Mutating a minibinder against a Clostridium DUF370 protein

The target was a DUF370 domain-containing protein from Clostridium.

Target sequence: MSKFLNIGSDNYISVNKVVVITQPSSAPIKRIIQKTKGNELIDCTKGRKMLSVIFTKDNKVILSPVNKQTLNKRLECLKNKL

Starting binder sequence: NKVDKINIKEVVDILLKIESKGKVYVFDMNEVVKRAKKFGITDKDIDEVIDLVEEEYKKRGLILSKAGKYLAVLALAEYLEEKGFPNQ

Predicted complex (target, then binder):
């Protein structure tokens, strides 16, 4: 059963595609973002501050205005809806 | 060179187990880097380990994804902690 994670600004992603959720402030993450091709980088911030970075199974990098702790809480709620 | 003392094949084995669990990893990379640095591993060493992990993936016919490169740092920290890696 597919479940969808609200990643802010009315954007949703299938939970099954999510691999990593982390903060954008580390040197390794900044380098990965810089090297990500435009069609593999999905900016969901809509001009707001980037508070988290999401890595997916299909090698996409998603920028979200929702912080890591909030996204994790939403993930836990989705697991508990069954 | 501390990277020469790291068993890259074991780091890769840990990473493959991490990737196989199908779970979402939510963590602070700064804390994971700090865990590795307790064993005298530098930022340069971390970058070198990621390159060696990618090289080992290619030897096994695998592709290291962007998520995998990020998780490789976690796998390195777990490797160092599990082995009691010497701080020499």

All structures and binding effects here were computed, and however reasonable they look, none was measured.

Trial 1 changed the binder's threonine 42 to serine and tyrosine 70 to glutamine. The pair was predicted to bind far better and became the incumbent. Position 42 made no lasting target contact either way. Tyr70, in helix 4, had lain against the target's Val20, Thr22 and Ile29 and hydrogen-bonded to Thr22, whereas Gln70 rested on Ile29 and Phe55. The binder's Met29 gained a backbone hydrogen bond to that same Thr22. Removing the ring may have let the binder settle closer, though neither mutation was tested alone.

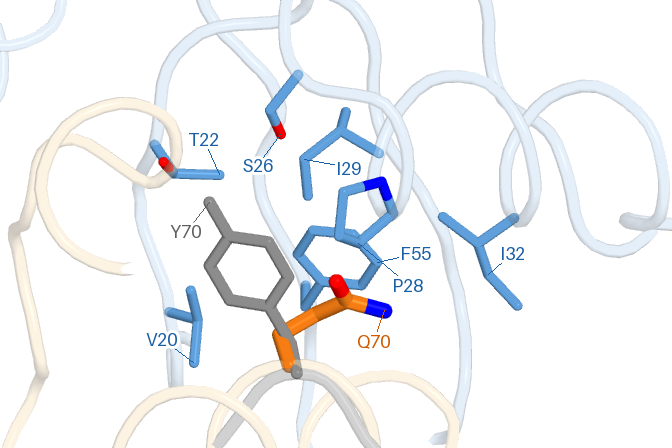
Tyrosine 70 to glutamine near the target's Thr22, Ile29 and Phe55, with the old side chain gray, the new one orange and target residues blue. Dashes in these pictures mark polar contacts in a single prediction; the text goes by what most predictions agree on, which may be fewer bonds.

Trial 2 changed lysine 5 to glutamate, with no real effect on predicted binding, so the incumbent stayed. Neither side chain kept contact with the target, which probably explains why reversing the charge of this loop residue mattered so little.

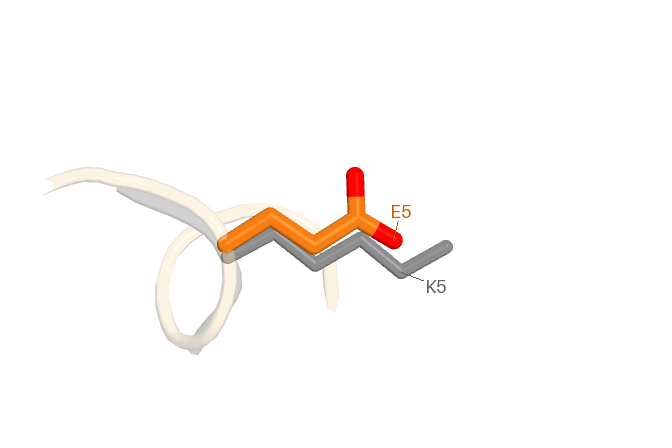
Lysine 5 to glutamate, with no target residue close enough to draw.

Trial 3 combined asparagine 30 to histidine with aspartate 51 to serine. This was expected to hurt and was dropped. Asn30, in helix 2, had hydrogen-bonded to the target's Ser25 and leaned on Ser26, but histidine only grazed them. Position 51 had no steady contact in either form, making the lost hydrogen bond the likelier cause.

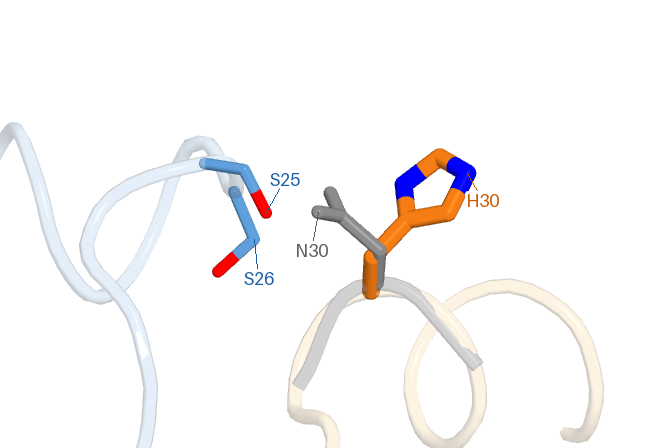
Asparagine 30 to histidine beside the target's Ser25 and Ser26.

In trial 4, isoleucine 46 to valine left predicted binding about level and was not kept. Ile46, in helix 3, had only brushed the target's Pro28, so a shorter side chain had little to lose.

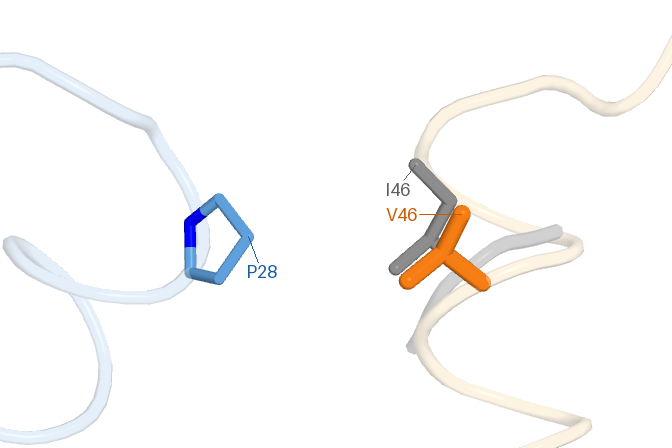
Isoleucine 46 to valine near the target's Pro28.

Trial 5 changed lysine 66 to histidine and alanine 67 to arginine, and the variant was predicted to bind far worse. It could not be placed reliably on the target. In the incumbent, Lys66 on helix 4 ran along the target's Ile32, Thr36, Phe55, Asn59 and Val61 and formed a salt bridge with Glu40, while Ala67 sat against Val19. Histidine lacks lysine's reach and dependable charge, and arginine is much bigger than alanine, so either could have been responsible.

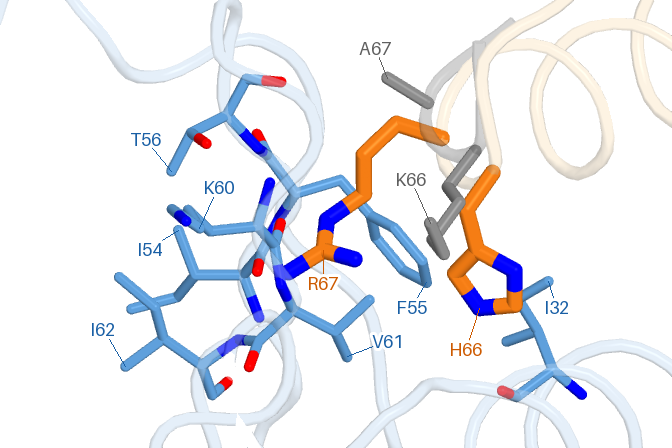
Lysine 66 to histidine and alanine 67 to arginine, laid onto the incumbent's pose near the target's Ile32, Phe55 and Val61.

Trial 6 paired methionine 29 to threonine with asparagine 30 to glutamine, both in helix 2. They were expected to hurt badly. Thr29 added a hydrogen bond to the target's Thr22 but no longer reached Ser26, and Gln30 lost the bond to Ser25. The binder's Val33 also came away from the target's Pro28, suggesting that the helix sat less snugly.

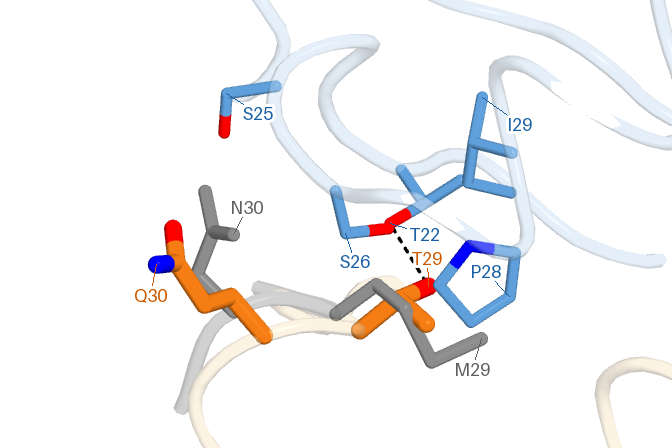
Methionine 29 to threonine and asparagine 30 to glutamine by the target's Thr22, Ser25, Ser26 and Ile29.

Trial 7 took phenylalanine 27 to asparagine and aspartate 43 to serine, and predicted binding was much worse. Loop residue 27 kept its backbone hydrogen bonds to the target's Ile21 and Thr22 but stopped covering Val20. Position 43 gave up only a glancing touch on the target's Ala27. Putting a small polar group where a ring had covered a hydrophobic residue was probably the costlier mutation.

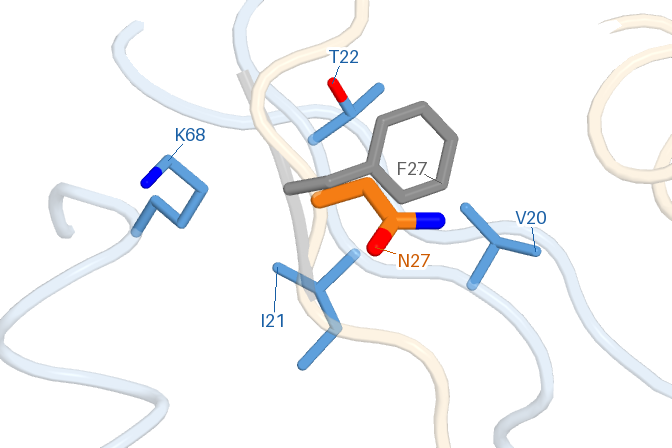
Phenylalanine 27 to asparagine beside the target's Val20, Ile21 and Thr22.

Trial 8, valine 26 to asparagine, was predicted to bind worse. Both versions of this loop residue nestled among the target's Ile21, Lys68 and Asn72, and asparagine added a hydrogen bond to the Lys68 backbone. That bond presumably did not repay the cost of stripping water from an amide next to Ile21.

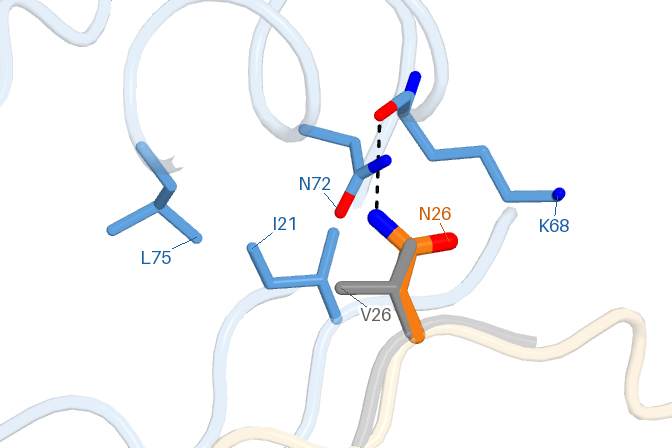
Valine 26 to asparagine among the target's Ile21, Lys68 and Asn72.

Trial 9 changed valine 24 to tryptophan and asparagine 30 to glutamine. The variant was expected to bind far worse. Val24 had touched the target's Val18, and tryptophan extended that loop contact to Val19, Leu75 and Lys79. This time Gln30 did hydrogen-bond to the target's Ser25. The contacts did not explain the loss, although both poorly faring variants with Gln30 cast some suspicion on it.

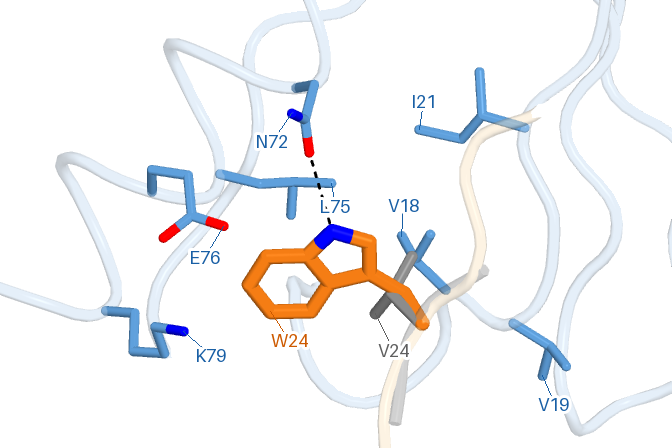
Valine 24 to tryptophan near the target's Val18, Val19, Leu75 and Lys79.

In trial 10, lysine 23 to arginine and aspartate 28 to glutamate were together expected to hurt a great deal. Position 23 just skimmed the target's Val19 either way. Glu28 kept aspartate's contact with the target's Gln23 and gained a salt bridge to Lys68, but the binder's Asn30 lost hold of Ser25 and Ser26. The longer side chain may have disturbed the junction between the loop and helix 2.

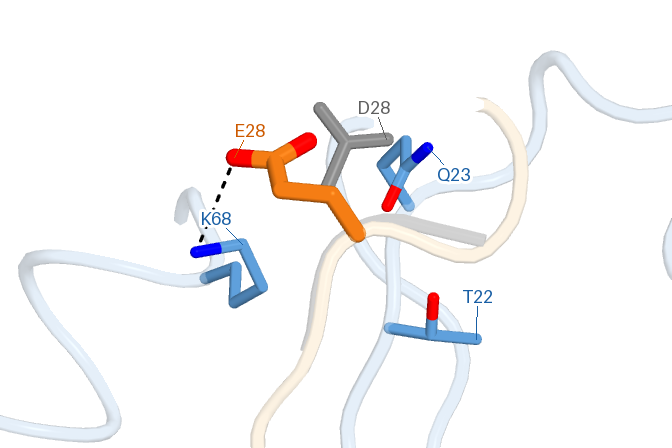
Aspartate 28 to glutamate by the target's Gln23 and Lys68.

Trial 11 changed glutamine 70 to tryptophan, for a much worse binding prediction. The ring added the target's Pro28 and Ile32 to the existing Ile29 and Phe55 contacts. Meanwhile the binder's Met29 and Asn30 lost their hydrogen bonds to Thr22 and Ser25. The patch was hydrophobic, but so large and rigid a group seemed to push helix 2 out of place.

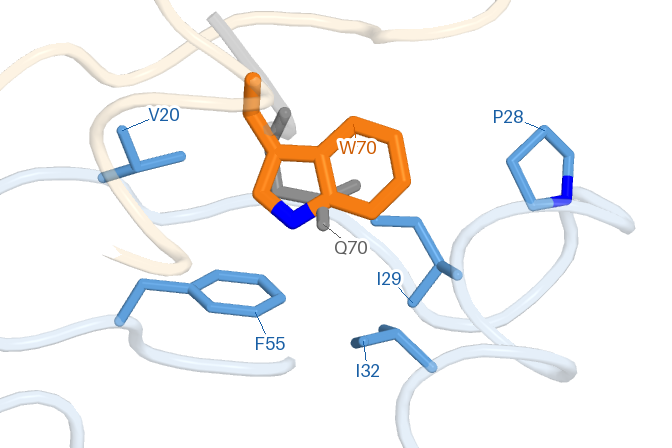
Glutamine 70 to tryptophan against the target's Pro28, Ile29, Ile32 and Phe55.

Trial 12 was alanine 67 to lysine. It was predicted to bind far worse and gave no trustworthy pose. Alanine's methyl group had sat directly on the target's Val19, probably leaving no room for a long, charged chain. The arginine in trial 5 may have met the same problem.

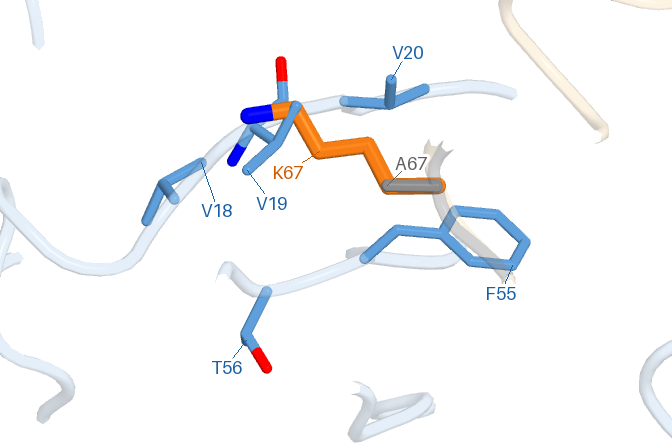
Alanine 67 to lysine, laid onto the incumbent's pose near the target's Val19, Val20 and Phe55.

With trial 13, isoleucine 46 to phenylalanine, predicted binding hardly moved and the incumbent stood. The ring found no steady contact in place of isoleucine's faint one with the target's Pro28. Since smaller and larger residues fared alike, this position seemed peripheral.

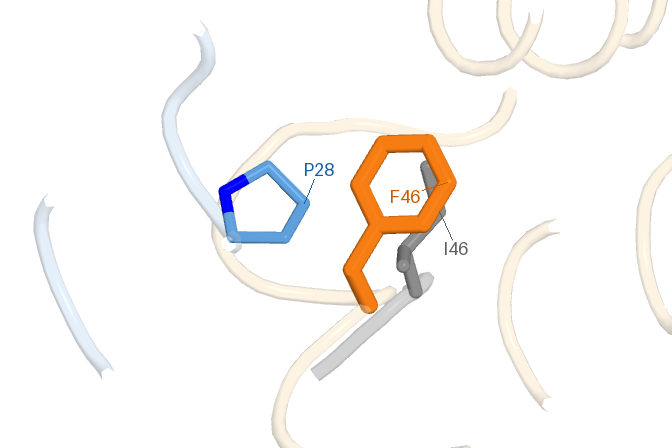
Isoleucine 46 to phenylalanine near the target's Pro28.

Trial 14 combined aspartate 47 to tyrosine with lysine 66 to serine and was expected to hurt severely. Tyr47, in helix 3, lay against the target's Pro28 and Arg31 but gave up aspartate's salt bridge to Arg31. Ser66 still reached the target's Phe55 and Asn59, while losing Ile32, Thr36, Val61 and the Glu40 salt bridge. With both ion pairs gone at once, this trial could not divide the blame.

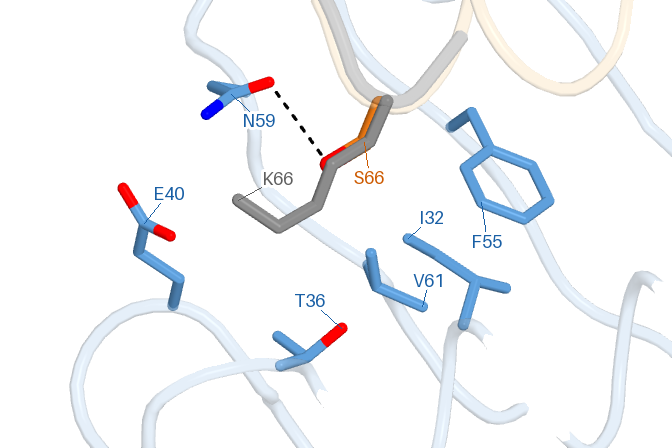
Lysine 66 to serine near the target's Ile32, Glu40, Phe55 and Asn59.

Trial 15 changed only aspartate 28 to asparagine, and the binder was predicted to bind far worse, with no dependable pose. Asp28's contact with the target's Gln23 hardly explained so large an effect. Its charge may have complemented the target's nearby Lys68 or steadied the start of helix 2. Since the glutamate variant also fared badly, length may have mattered too.

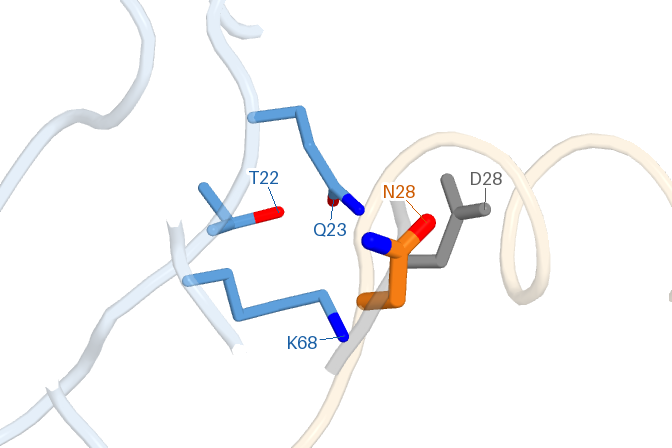
Aspartate 28 to asparagine, laid onto the incumbent's pose by the target's Gln23 and Lys68.

Trial 16 paired tyrosine 25 to methionine with aspartate 47 to tyrosine. This was expected neither to help nor to hurt, and was not kept. Loop residue 25 held the target's Val19 and Ile21 through backbone hydrogen bonds, which methionine preserved. Tyr47 again lost the salt bridge, but touched the target's Arg31 and hydrogen-bonded to the Ala27 backbone. Its being tolerated here pointed to Ser66 as the main problem in trial 14.

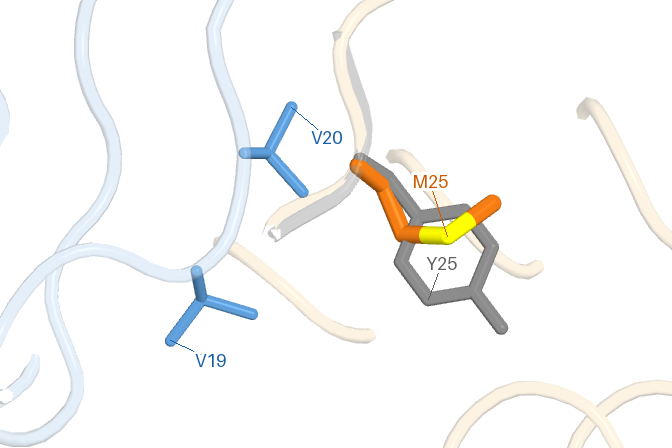
Tyrosine 25 to methionine beside the target's Val19 and Val20.

Trial 17 took aspartate 47 to serine and lysine 66 to asparagine, and predicted binding became far worse. Ser47 lost touch with the target. Asn66 hydrogen-bonded to the target's Glu40 and Asn59 but fell short of Ile32 and Thr36. Neutral hydrogen bonds were apparently a poor substitute for lysine's length and charge, though Ser47 may have contributed.

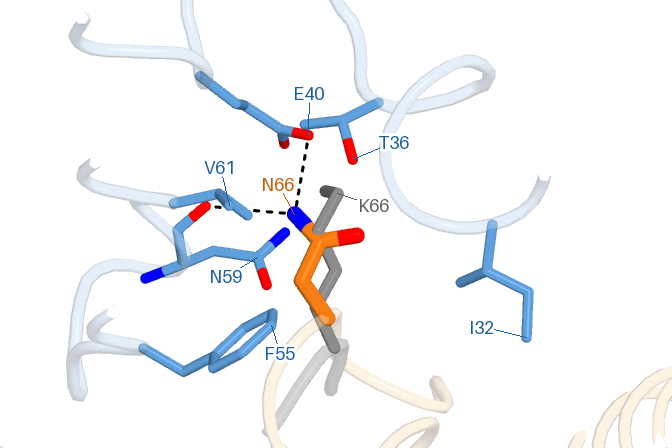
Lysine 66 to asparagine near the target's Ile32, Thr36, Glu40 and Asn59.

Trial 18, phenylalanine 27 to isoleucine with glutamine 70 to tryptophan, was expected to hurt heavily. Ile27 retained the backbone bonds and the contact with the target's Val20. Trp70 covered the same patch as before, and the binder's Met29 and Asn30 both left the target's Ser26. Tryptophan alone had already caused a large loss, so little could be concluded about isoleucine.

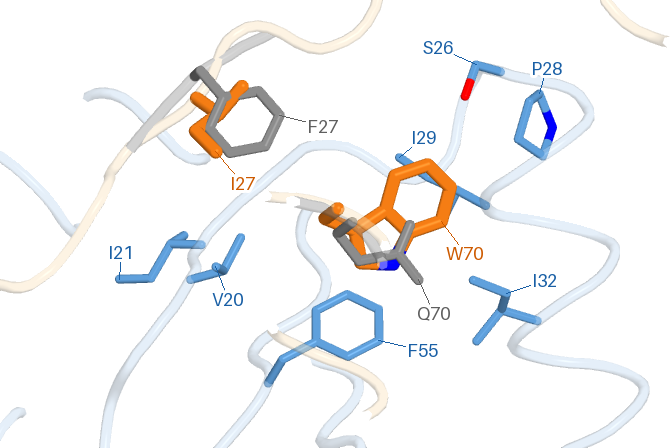
Phenylalanine 27 to isoleucine and glutamine 70 to tryptophan by the target's Val20, Pro28, Ile29, Ile32 and Phe55.

Trial 19 changed glutamine 70 to methionine, which was predicted to bind better and became the incumbent. Methionine kept the target's Ile29 and Phe55 and added Pro28 and Ile32, the same residues tryptophan had reached, but the helix 2 contacts survived. A slim, flexible, nonpolar chain could apparently fill the patch without crowding its neighbors.

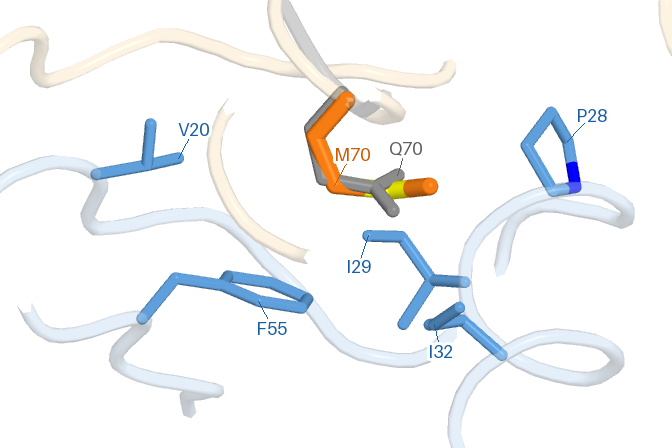
Glutamine 70 to methionine against the target's Pro28, Ile29, Ile32 and Phe55.

That was the best design overall, predicted to bind far better than the start and with a confidently modelled interface. Its net mutations were threonine 42 to serine and tyrosine 70 to methionine.

Final binder sequence: NKVDKINIKEVVDILLKIESKGKVYVFDMNEVVKRAKKFGISDKDIDEVIDLVEEEYKKRGLILSKAGKMLAVLALAEYLEEKGFPNQ

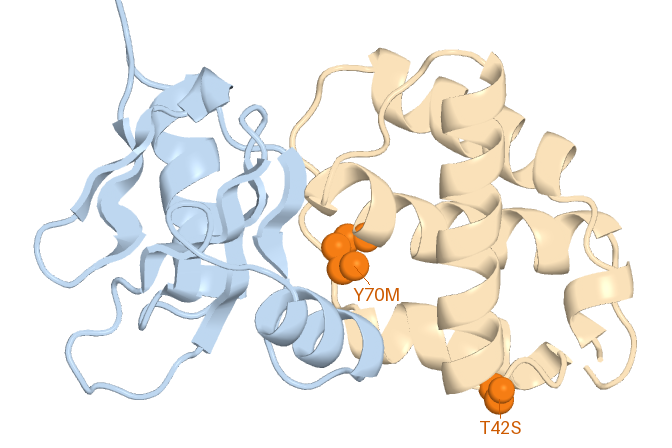
The final complex, with the target pale blue, the binder pale orange and the side chains that differ from the start as orange spheres.

For this target, the predictions favored a binder whose backbone at positions 25 and 27 paired with the target's Val19 to Thr22 strand, with nonpolar side chains at 26 and 27 covering Ile21 and Val20. Next to these, they favored keeping the binder's Asp28, Met29 and Asn30 against the target's Thr22 to Ser26 stretch. On helix 4, they preferred a long, positive lysine at 66 reaching the target's Glu40, a small residue at 67 against Val19, and a flexible hydrophobe at 70 on Pro28, Ile29, Ile32 and Phe55. Binder positions 5, 25 and 46 looked forgiving, and 47 appeared to accept tyrosine. The predictions argued against large rings at 70, long charged chains at 67, shorter residues at 66, and any new contact gained at the cost of unseating helix 2.